User: The target is an RNA methyltransferase from Metallibacterium: MCLGIPMQVVHGDEWSALCLADGSQRRVHMALVGAQDAGTWLLVQQDTAREVLSAAQAREIKQALAGVAAALRGETDLARYFGDLGSAPPRAPGH

The starting antibody Fv, numbered sequentially along each chain, is: VH: QVQLVQSGAEVKKPGSSVKVSCKASGYTITDYAIEWVRQAPGQGLEWMGIISLDADFIDYNQRFKGRVTITADESTSTAYMELSSLRSEDTAVYYCARSDVDKLLRLDLWGQGTLVTVSS VL: DIVMTQTPLSLSVTPGQPASISCRSSQSVPEINGKYLLHWYLQKPGQSPQLLIYEASNRFSGVPDRFSGSGSGTDFTLKISRVEAEDVGVYYCMQRSSRTSTFGQGTKLEIK

The predicted pose of the binder on its target:
């Protein structure tokens, strides 16, 4: 599974940028989205920016990714990660 | 200790090139970016460019594009800045400094500076 | 390019008195997670610049608490509550936009 992660632009141009995600940095290929201002959220997959995200979209994706990680650690109360899914959060993968 | 140590002062003729070295010690050079800043006599600071080996990223101030080349050698923990087609206006102290994108590119460690004098 | 305008360009202060340095940007300084990409440096006579304030308002390690930074958008201020002789030098603000980084022209602080 090749998940995209939200990252923020710090410095760069329409071809490549230094981007930040939770204490790590990487070069991101920008050709699909073009030049972006610092602080812009991007959906990054395999070091390529696929689309520009709003702050709300980035927050939602980050929450969902945190919920997947928690499920993989075996947590069973996942409601805080999936606020719009009601009372039946995803179960950790079984057997 | 953590430090950046630059090569010594140079006197150059117009039209030539200069290459200034910046050796990092006390930390892993690939964990940070190296940036170059210059200061003409009696003037302020001017950003020249950035290299991050870990991110495989290099960028330059457009003012110098075509004349400046920034490189780094991980095996010797040394960054370099080369400025070509020198003019008298390039007389300045050239600094290297360390930054990190995770720390929003604050320049938290500076070399001692290298005076480059361009005169006929 | 984004222009950073510092005022005043020169400042002469009696020891123990406050000092205030303004840095104005021609465009809004970017934020990442509520943190401004704006930093302050001090260059003491004969020395390399040193980091003083980062992200507009945070003191770097070892910087005395008489230094403070504030501001938002296009307007930023560095304040010294009580100037001491060791504070002489030139103060620079620096912005880190996505395309380029620029310093203010500098503010020279002297003791009167």
């Amino acid at each position: 599974m090749c998940l995209g992660i939200p990252m923020q632009v710090v410095h760069g141009d329409e071809w490549s940028a230094l981007c930040l995600a939770d204490g790590s940095q990487r070069r991101v290929h920008m050709a699909l989205v073009g030049a972006q201002d610092a602080g812009t959220w991007l959906l990054v997959q395999q070091d390529t920016a696929r689309e520009v995200l709003s702050a709300a979209q980035a927050r939602e994706i980050k929450q969902a990714l945190a919920g997947v990680a928690a499920a993989l650690r075996g947590e069973t109360d996942l409601a805080r990660y999936f606020g719009d899914l009601g009372s039946a959060p995803p179960r950790a993968p079984g057997h | 200790q953590v430090q950046l140590v630059q090569s010594g002062a140079e006197v150059k003729k117009p039209g030539s090139s200069v290459k200034v070295s910046c050796k990092a010690s006390g930390y892993t050079i690939t964990d940070y970016a190296i940036e170059w800043v210059r200061q003409a006599p009696g003037q302020g600071l001017e950003w020249m460019g950035i290299i991050s080996l870990d991110a495989d990223f290099i960028d330059y101030n457009q003012r110098f594009k075509g004349r400046v080349t920034i490189t780094a050698d991980e095996s010797t923990s040394t960054a370099y800045m080369e400025l070509s087609s020198l003019r008298s206006e390039d007389t300045a102290v050239y600094y290297c400094a360390r930054s990190d994108v995770d720390k929003l590119l604050r320049l938290d460690l500076w070399g001692q500076g290298t005076l480059v004098t361009v005169s006929s | 390019d984004i222009v950073m305008t510092q005022t005043p360009l020169s400042l002469s202060v009696t020891p123990g008195q406050p000092a205030s340095i303004s840095c104005r940007s021609s465009q809004s300084v970017p934020e990442i997670n509520g943190k401004y990409l704006l930093h302050w440096y001090l260059q003491k006579p004969g020395q390399s610049p040193q980091l003083l304030i980062y992200e507009a308002s945070n003191r770097f390690s070892g910087v005395p608490d008489r230094f403070s930074g504030s501001g938002s958008g296009t307007d930023f201020t560095l304040k010294i509550s009580r100037v001491e002789a060791e504070d002489v030098g030139v103060y620079y603000c620096m912005q880190r936009s996505s395309r380029t980084s620029t310093f203010g022209q500098g503010t020279k602080l002297e003791i009167k």

Advisor: All structures and binding effects here are computed predictions, not experimental measurements.

User: The first trial puts leucine in place of heavy-chain Phe57 and tryptophan in place of light-chain Ser97. What happens?

Advisor: Predicted affinity is lower, so the starting design remains the incumbent. Phe57 rests against target His11, Ala17, Leu18 and Arg27; leucine reaches Gly12 but loses Ala17 and Arg27. Trp97 adds a backbone hydrogen bond to target Ala38. The broader phenyl ring may cover its patch better, though either mutation could be responsible.

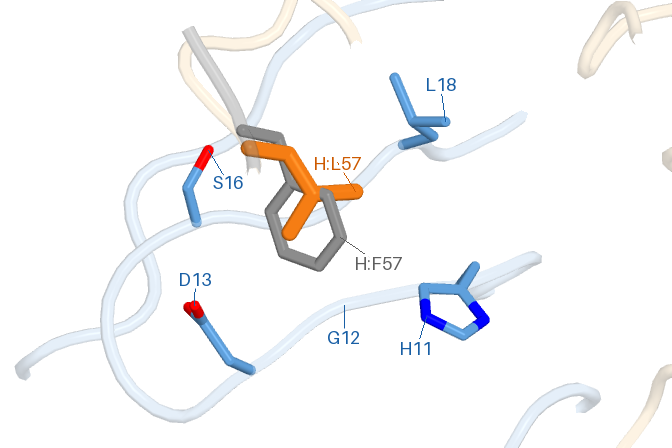
Leucine in place of heavy-chain Phe57 near target His11 and Leu18, with the old side chain overlaid in gray, the new one orange and target residues blue. Throughout, dashed lines are the polar contacts of just the one model drawn; the text goes by what most predictions agree on, which may be fewer bonds.

User: What about threonine in place of heavy-chain Val101?

Advisor: This is expected to be a weaker binder than the incumbent. Threonine keeps valine's contacts with target Val10, Leu18 and Gln25, and adds hydrogen bonds to Gln25. Those bonds may not repay the cost of partly burying a hydroxyl in this setting.

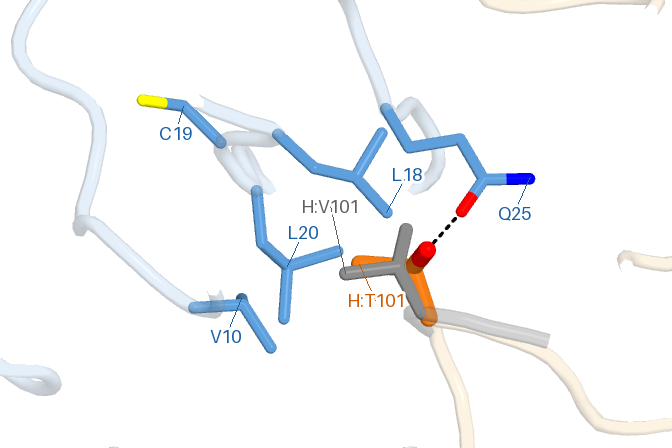
Threonine in place of heavy-chain Val101, near target Val10, Leu18 and Gln25.

User: And tryptophan in place of heavy-chain Leu105, with threonine in place of light-chain Arg99?

Advisor: Predicted affinity is far lower. In the incumbent, Leu105 touches target Val10 and Arg99 touches target Asp13. The variant cannot be placed reliably on the target, so crowding by tryptophan is only a guess.

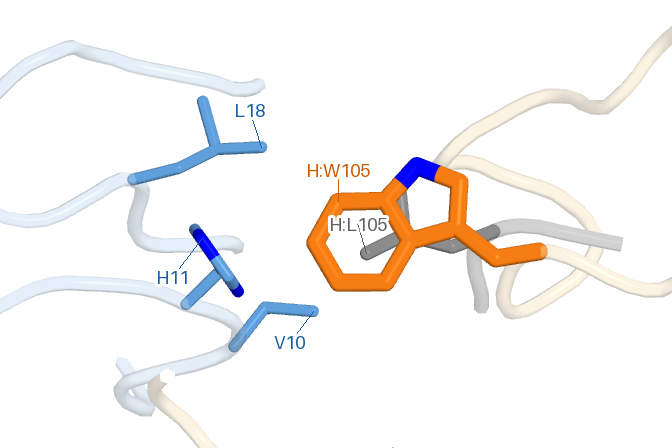
Tryptophan in place of heavy-chain Leu105, with target Val10, His11 and Leu18.

User: What does histidine in place of light-chain Arg99 do?

Advisor: It leaves predicted affinity about the same, and the incumbent stays. Contact with target Asp13 gives way to a hydrogen bond from the binder's backbone to target His11, suggesting that arginine is not essential here.

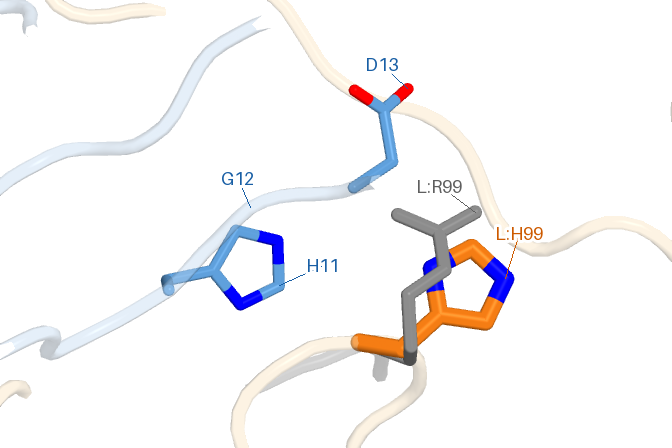
Histidine in place of light-chain Arg99, near target His11 and Asp13.

User: How about arginine in place of heavy-chain Asp102 and valine in place of light-chain Ile32?

Advisor: Predicted affinity is higher, and both mutations enter the incumbent. Arginine lies against target Leu20 and Gly23, as aspartate does. The shorter valine keeps target Gln8 but loses Val10, while heavy-chain Asp54 gains a hydrogen bond to target Gln25. The charge reversal creates no salt bridge, and neither mutation can be credited alone.

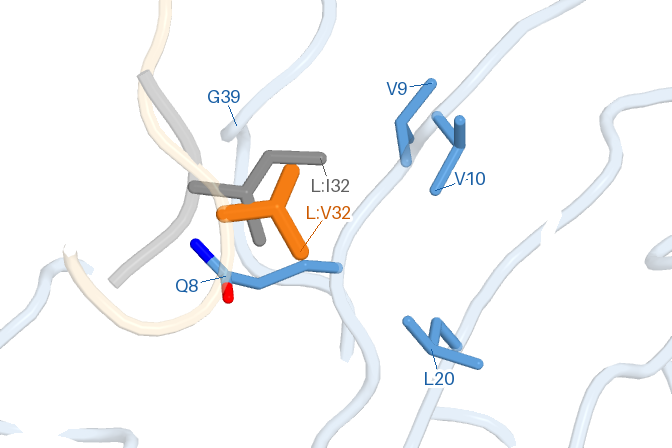
Valine in place of light-chain Ile32, near target Gln8 and Val10.

User: Next, lysine in place of heavy-chain Asp56 and aspartate in place of light-chain Ser98?

Advisor: The variant is expected to be a weaker binder than the new incumbent. Lysine forfeits Asp56's salt bridge and brings a positive charge near its partner, target Arg27. Asp98 loses serine's hydrogen bonds to the target backbone at Gly12 and Gln36. Either loss could outweigh the gains elsewhere, including a salt bridge between light-chain Arg99 and target Asp13.

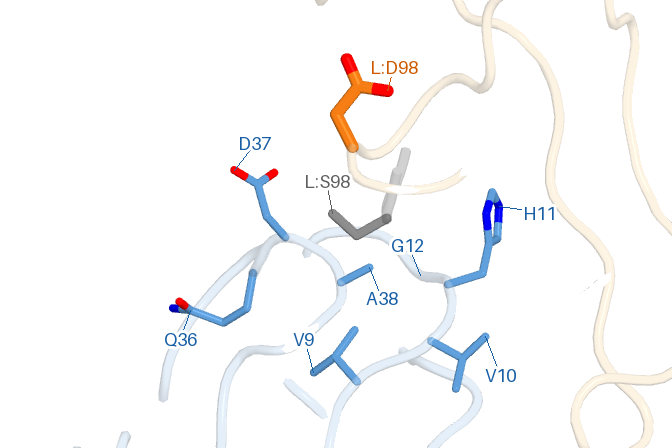
Aspartate in place of light-chain Ser98, near target Gly12, Gln36 and Asp37.

User: On the light chain, what about serine in place of Asn33 and isoleucine in place of Ser98?

Advisor: Predicted affinity is much lower. Position 33 still hydrogen-bonds to target Gln8. Isoleucine keeps the backbone bond to target Gly12 but loses the bond to Gln36. A bulky nonpolar group may suit this stretch of backbone poorly, though the trial does not isolate it.

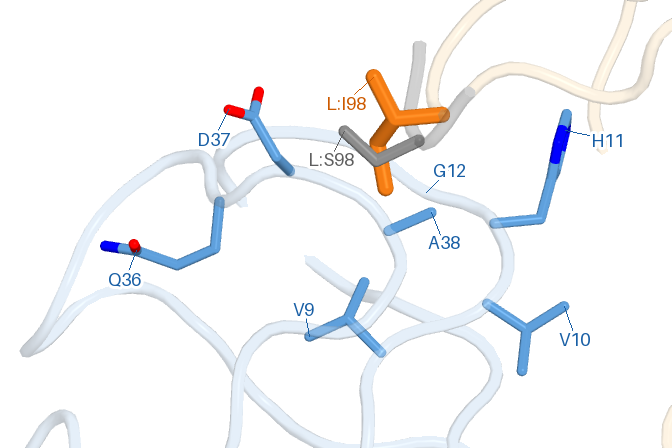
Isoleucine in place of light-chain Ser98, near target Gly12 and Gln36.

User: And leucine in place of light-chain Pro30, with methionine in place of light-chain Arg99?

Advisor: A far weaker binder is expected. The incumbent's Pro30 meets target Ala38, while its Arg99 touches target Asp13 and forms a salt bridge with Glu14. Losing loop rigidity and charge together might matter, but the modelled complex is too uncertain to tell.

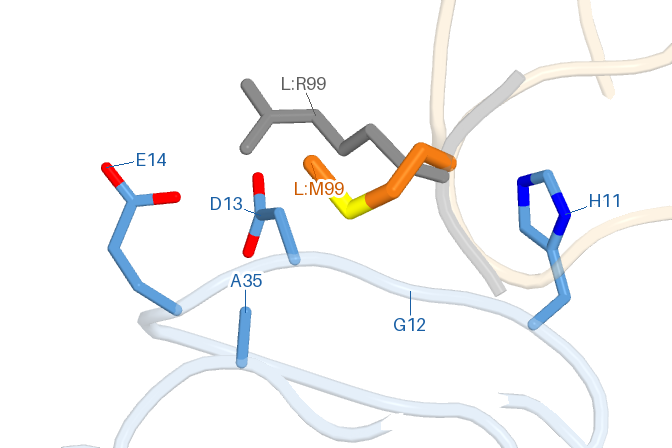
Methionine in place of light-chain Arg99, with target Asp13 and Glu14.

User: What follows from isoleucine in place of heavy-chain Val101 and asparagine in place of light-chain Ser98?

Advisor: Predicted affinity is lower. Isoleucine adds target Cys19 to valine's contacts. Asparagine still hydrogen-bonds to target Gly12 and Gln36 but no longer touches Ala38. Both side chains are larger, yet the contacts offer no clear explanation.

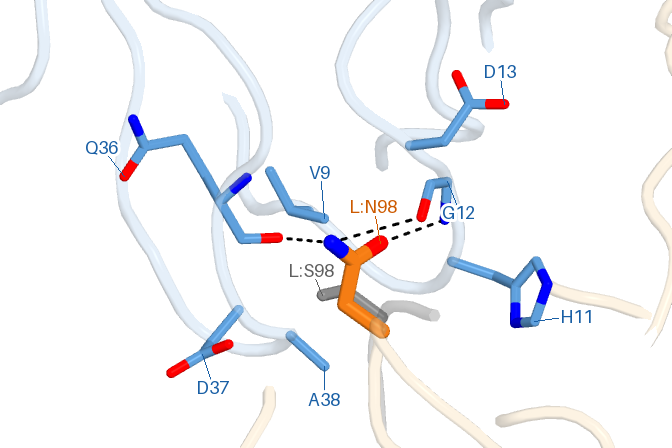
Asparagine in place of light-chain Ser98, near target Gly12, Gln36 and Ala38.

User: Suppose threonine in place of heavy-chain Val101 comes with serine in place of light-chain Val32?

Advisor: That makes predicted affinity far lower. Val101 normally meets target Val10, Leu18 and Gln25, and Val32 meets target Gln8. Making both polar may weaken packing along these strands, but there is no dependable structure to confirm it.

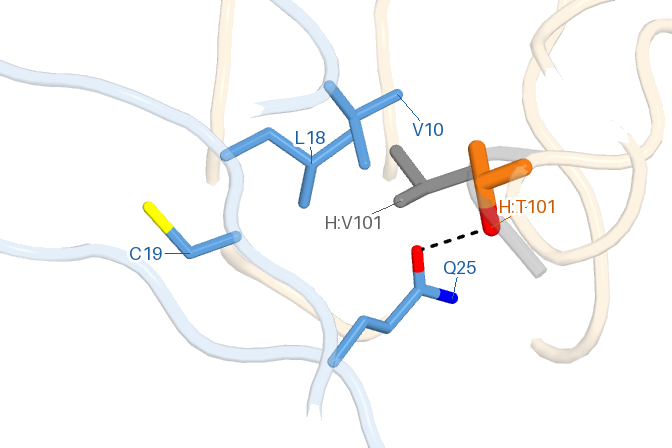
Threonine in place of heavy-chain Val101, with target Val10 and Leu18.

User: What about proline in place of heavy-chain Val101 and lysine in place of light-chain Leu37?

Advisor: This is expected to be a much weaker binder. Proline keeps target Leu18 and Gln25 but loses Val10. Lysine hydrogen-bonds to the backbone of that same valine, which leucine only grazes. Proline may distort the loop, or the added charge may be poorly accommodated.

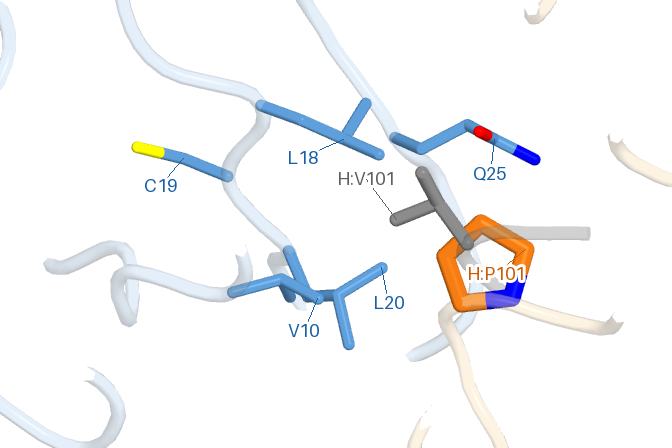
Proline in place of heavy-chain Val101, near target Val10, Leu18 and Gln25.

User: And lysine in place of heavy-chain Asp54?

Advisor: Predicted affinity is essentially unchanged, so the incumbent stands. Aspartate's hydrogen bond to target Gln25 becomes a glancing contact, suggesting that this bond contributes little.

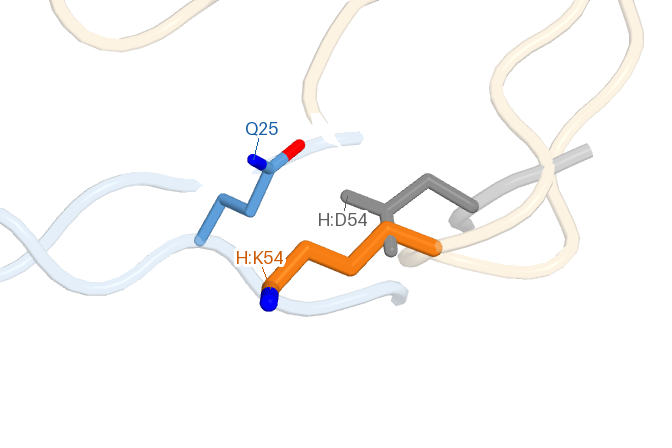
Lysine in place of heavy-chain Asp54, near target Gln25.

User: How does arginine in place of heavy-chain Phe57 fare alongside lysine in place of light-chain Arg99?

Advisor: The pair gives far lower predicted affinity. Arg57 trades the ring's contacts with target His11, Ala17, Leu18 and Arg27 for a salt bridge with Asp13 and hydrogen bonds to Ser16. Lys99 loses the bridge to target Glu14, and heavy-chain Asp56 loses its bridge to target Arg27. The new polar bonds apparently cannot offset these combined losses.

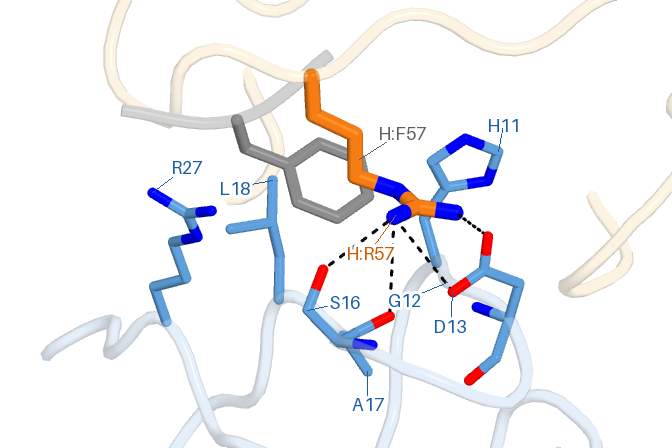
Arginine in place of heavy-chain Phe57, near target Asp13, Ser16 and Leu18.

User: What does leucine in place of heavy-chain Ala33 do?

Advisor: The result is expected to be a stronger binder and becomes the incumbent. Alanine has no consistent contact, whereas leucine just brushes target Leu18. Elsewhere, light-chain Ser97 gains a backbone hydrogen bond with target Ala38. Leucine may fill space beside the hydrophobic patch or support neighbouring loops, since its direct contact explains little.

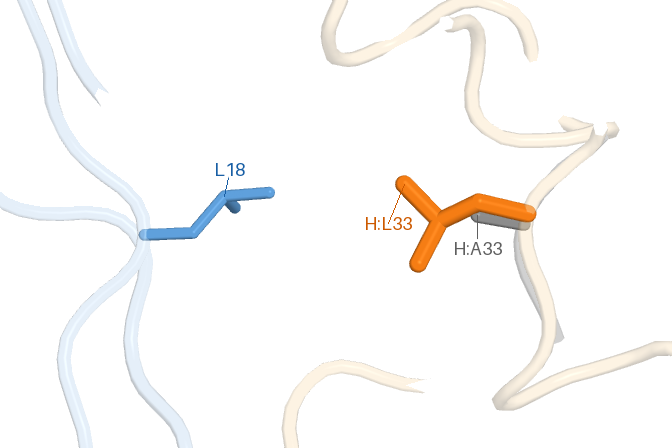
Leucine in place of heavy-chain Ala33, near target Leu18.

User: And aspartate in place of heavy-chain Ala55, with asparagine in place of light-chain Ser97?

Advisor: Predicted affinity is higher, and both mutations carry forward. Where alanine makes no lasting contact, Asp55 lies against target Leu18 and Arg27, hydrogen-bonds to Gln25 and bonds to Arg27 through its own backbone. Its negative charge plausibly suits that arginine. Asn97, like serine, bonds to the backbone of target Ala38, and also touches Asp37. Their contributions cannot be separated.

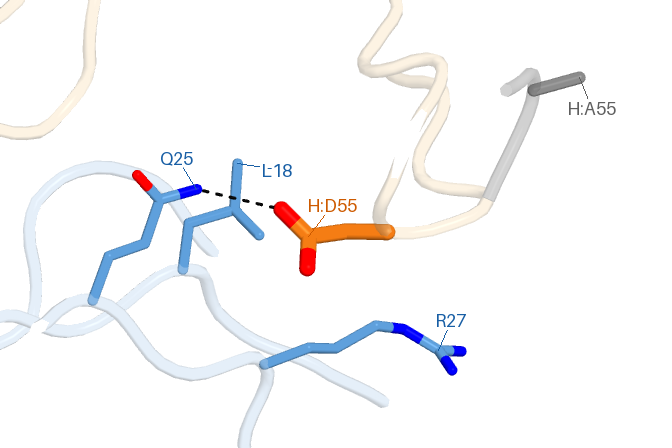
Aspartate in place of heavy-chain Ala55, overlaid near target Leu18, Gln25 and Arg27.

User: What about serine in place of heavy-chain Val101 and histidine in place of light-chain Glu31?

Advisor: Predicted affinity holds about level, and neither mutation is kept. Serine retains target Val10 and Leu18 and hydrogen-bonds to Gln25, while heavy-chain Asp55 loses its own bond there. Position 31 bonds to target Gln8 through its backbone with either side chain. A small polar residue at 101 thus seems tolerable in this combination.

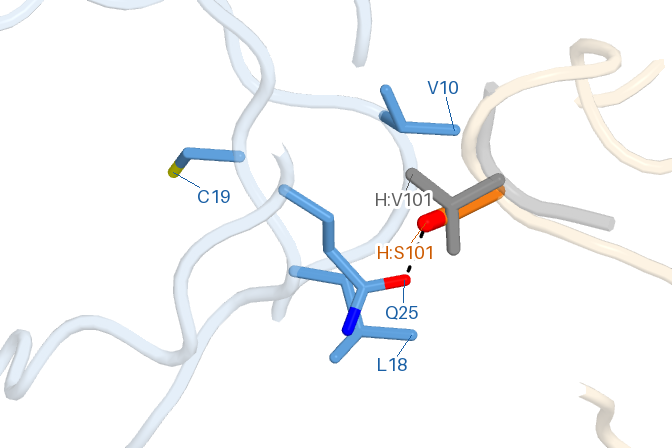
Serine in place of heavy-chain Val101, near target Val10, Leu18 and Gln25.

User: Which design is best overall, and what does this target want?

Advisor: The best carries heavy-chain Leu33, Asp55 and Arg102 with light-chain Val32 and Asn97, and its predicted affinity is far higher than the starting design's: VH: QVQLVQSGAEVKKPGSSVKVSCKASGYTITDYLIEWVRQAPGQGLEWMGIISLDDDFIDYNQRFKGRVTITADESTSTAYMELSSLRSEDTAVYYCARSDVRKLLRLDLWGQGTLVTVSS VL: DIVMTQTPLSLSVTPGQPASISCRSSQSVPEVNGKYLLHWYLQKPGQSPQLLIYEASNRFSGVPDRFSGSGSGTDFTLKISRVEAEDVGVYYCMQRNSRTSTFGQGTKLEIK

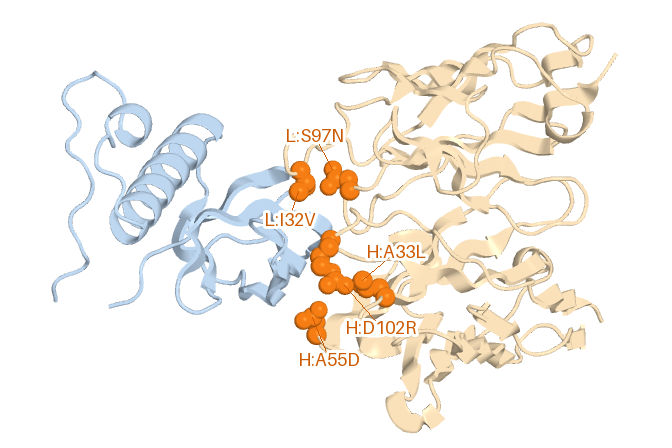
The final complex, with the target pale blue, the binder pale orange and mutated side chains as orange spheres.

The predictions favor covering target Val10, His11 and Leu18 with an aromatic ring at heavy-chain 57, a compact valine at 101 and leucines at 33 and 105. Of the retained mutations, only heavy-chain Leu33 shows its benefit alone. Beside that patch, they favor heavy-chain Asp55 facing target Gln25 and Arg27, and heavy-chain Arg102 against target Leu20.

On the light chain, they favor Val32 near target Gln8 and small polar residues, Asn97 and Ser98, bonding to the target backbone. Light-chain Arg99 pairs with target Asp13 and Glu14, although histidine serves about as well in the starting design.

They argue against threonine at heavy-chain 101 and, on the less certain evidence of paired mutations, against replacing heavy-chain Phe57, enlarging heavy-chain Leu105 or light-chain Ser98, or putting proline at heavy-chain 101. An extra hydrogen bond alone does not ensure higher predicted affinity.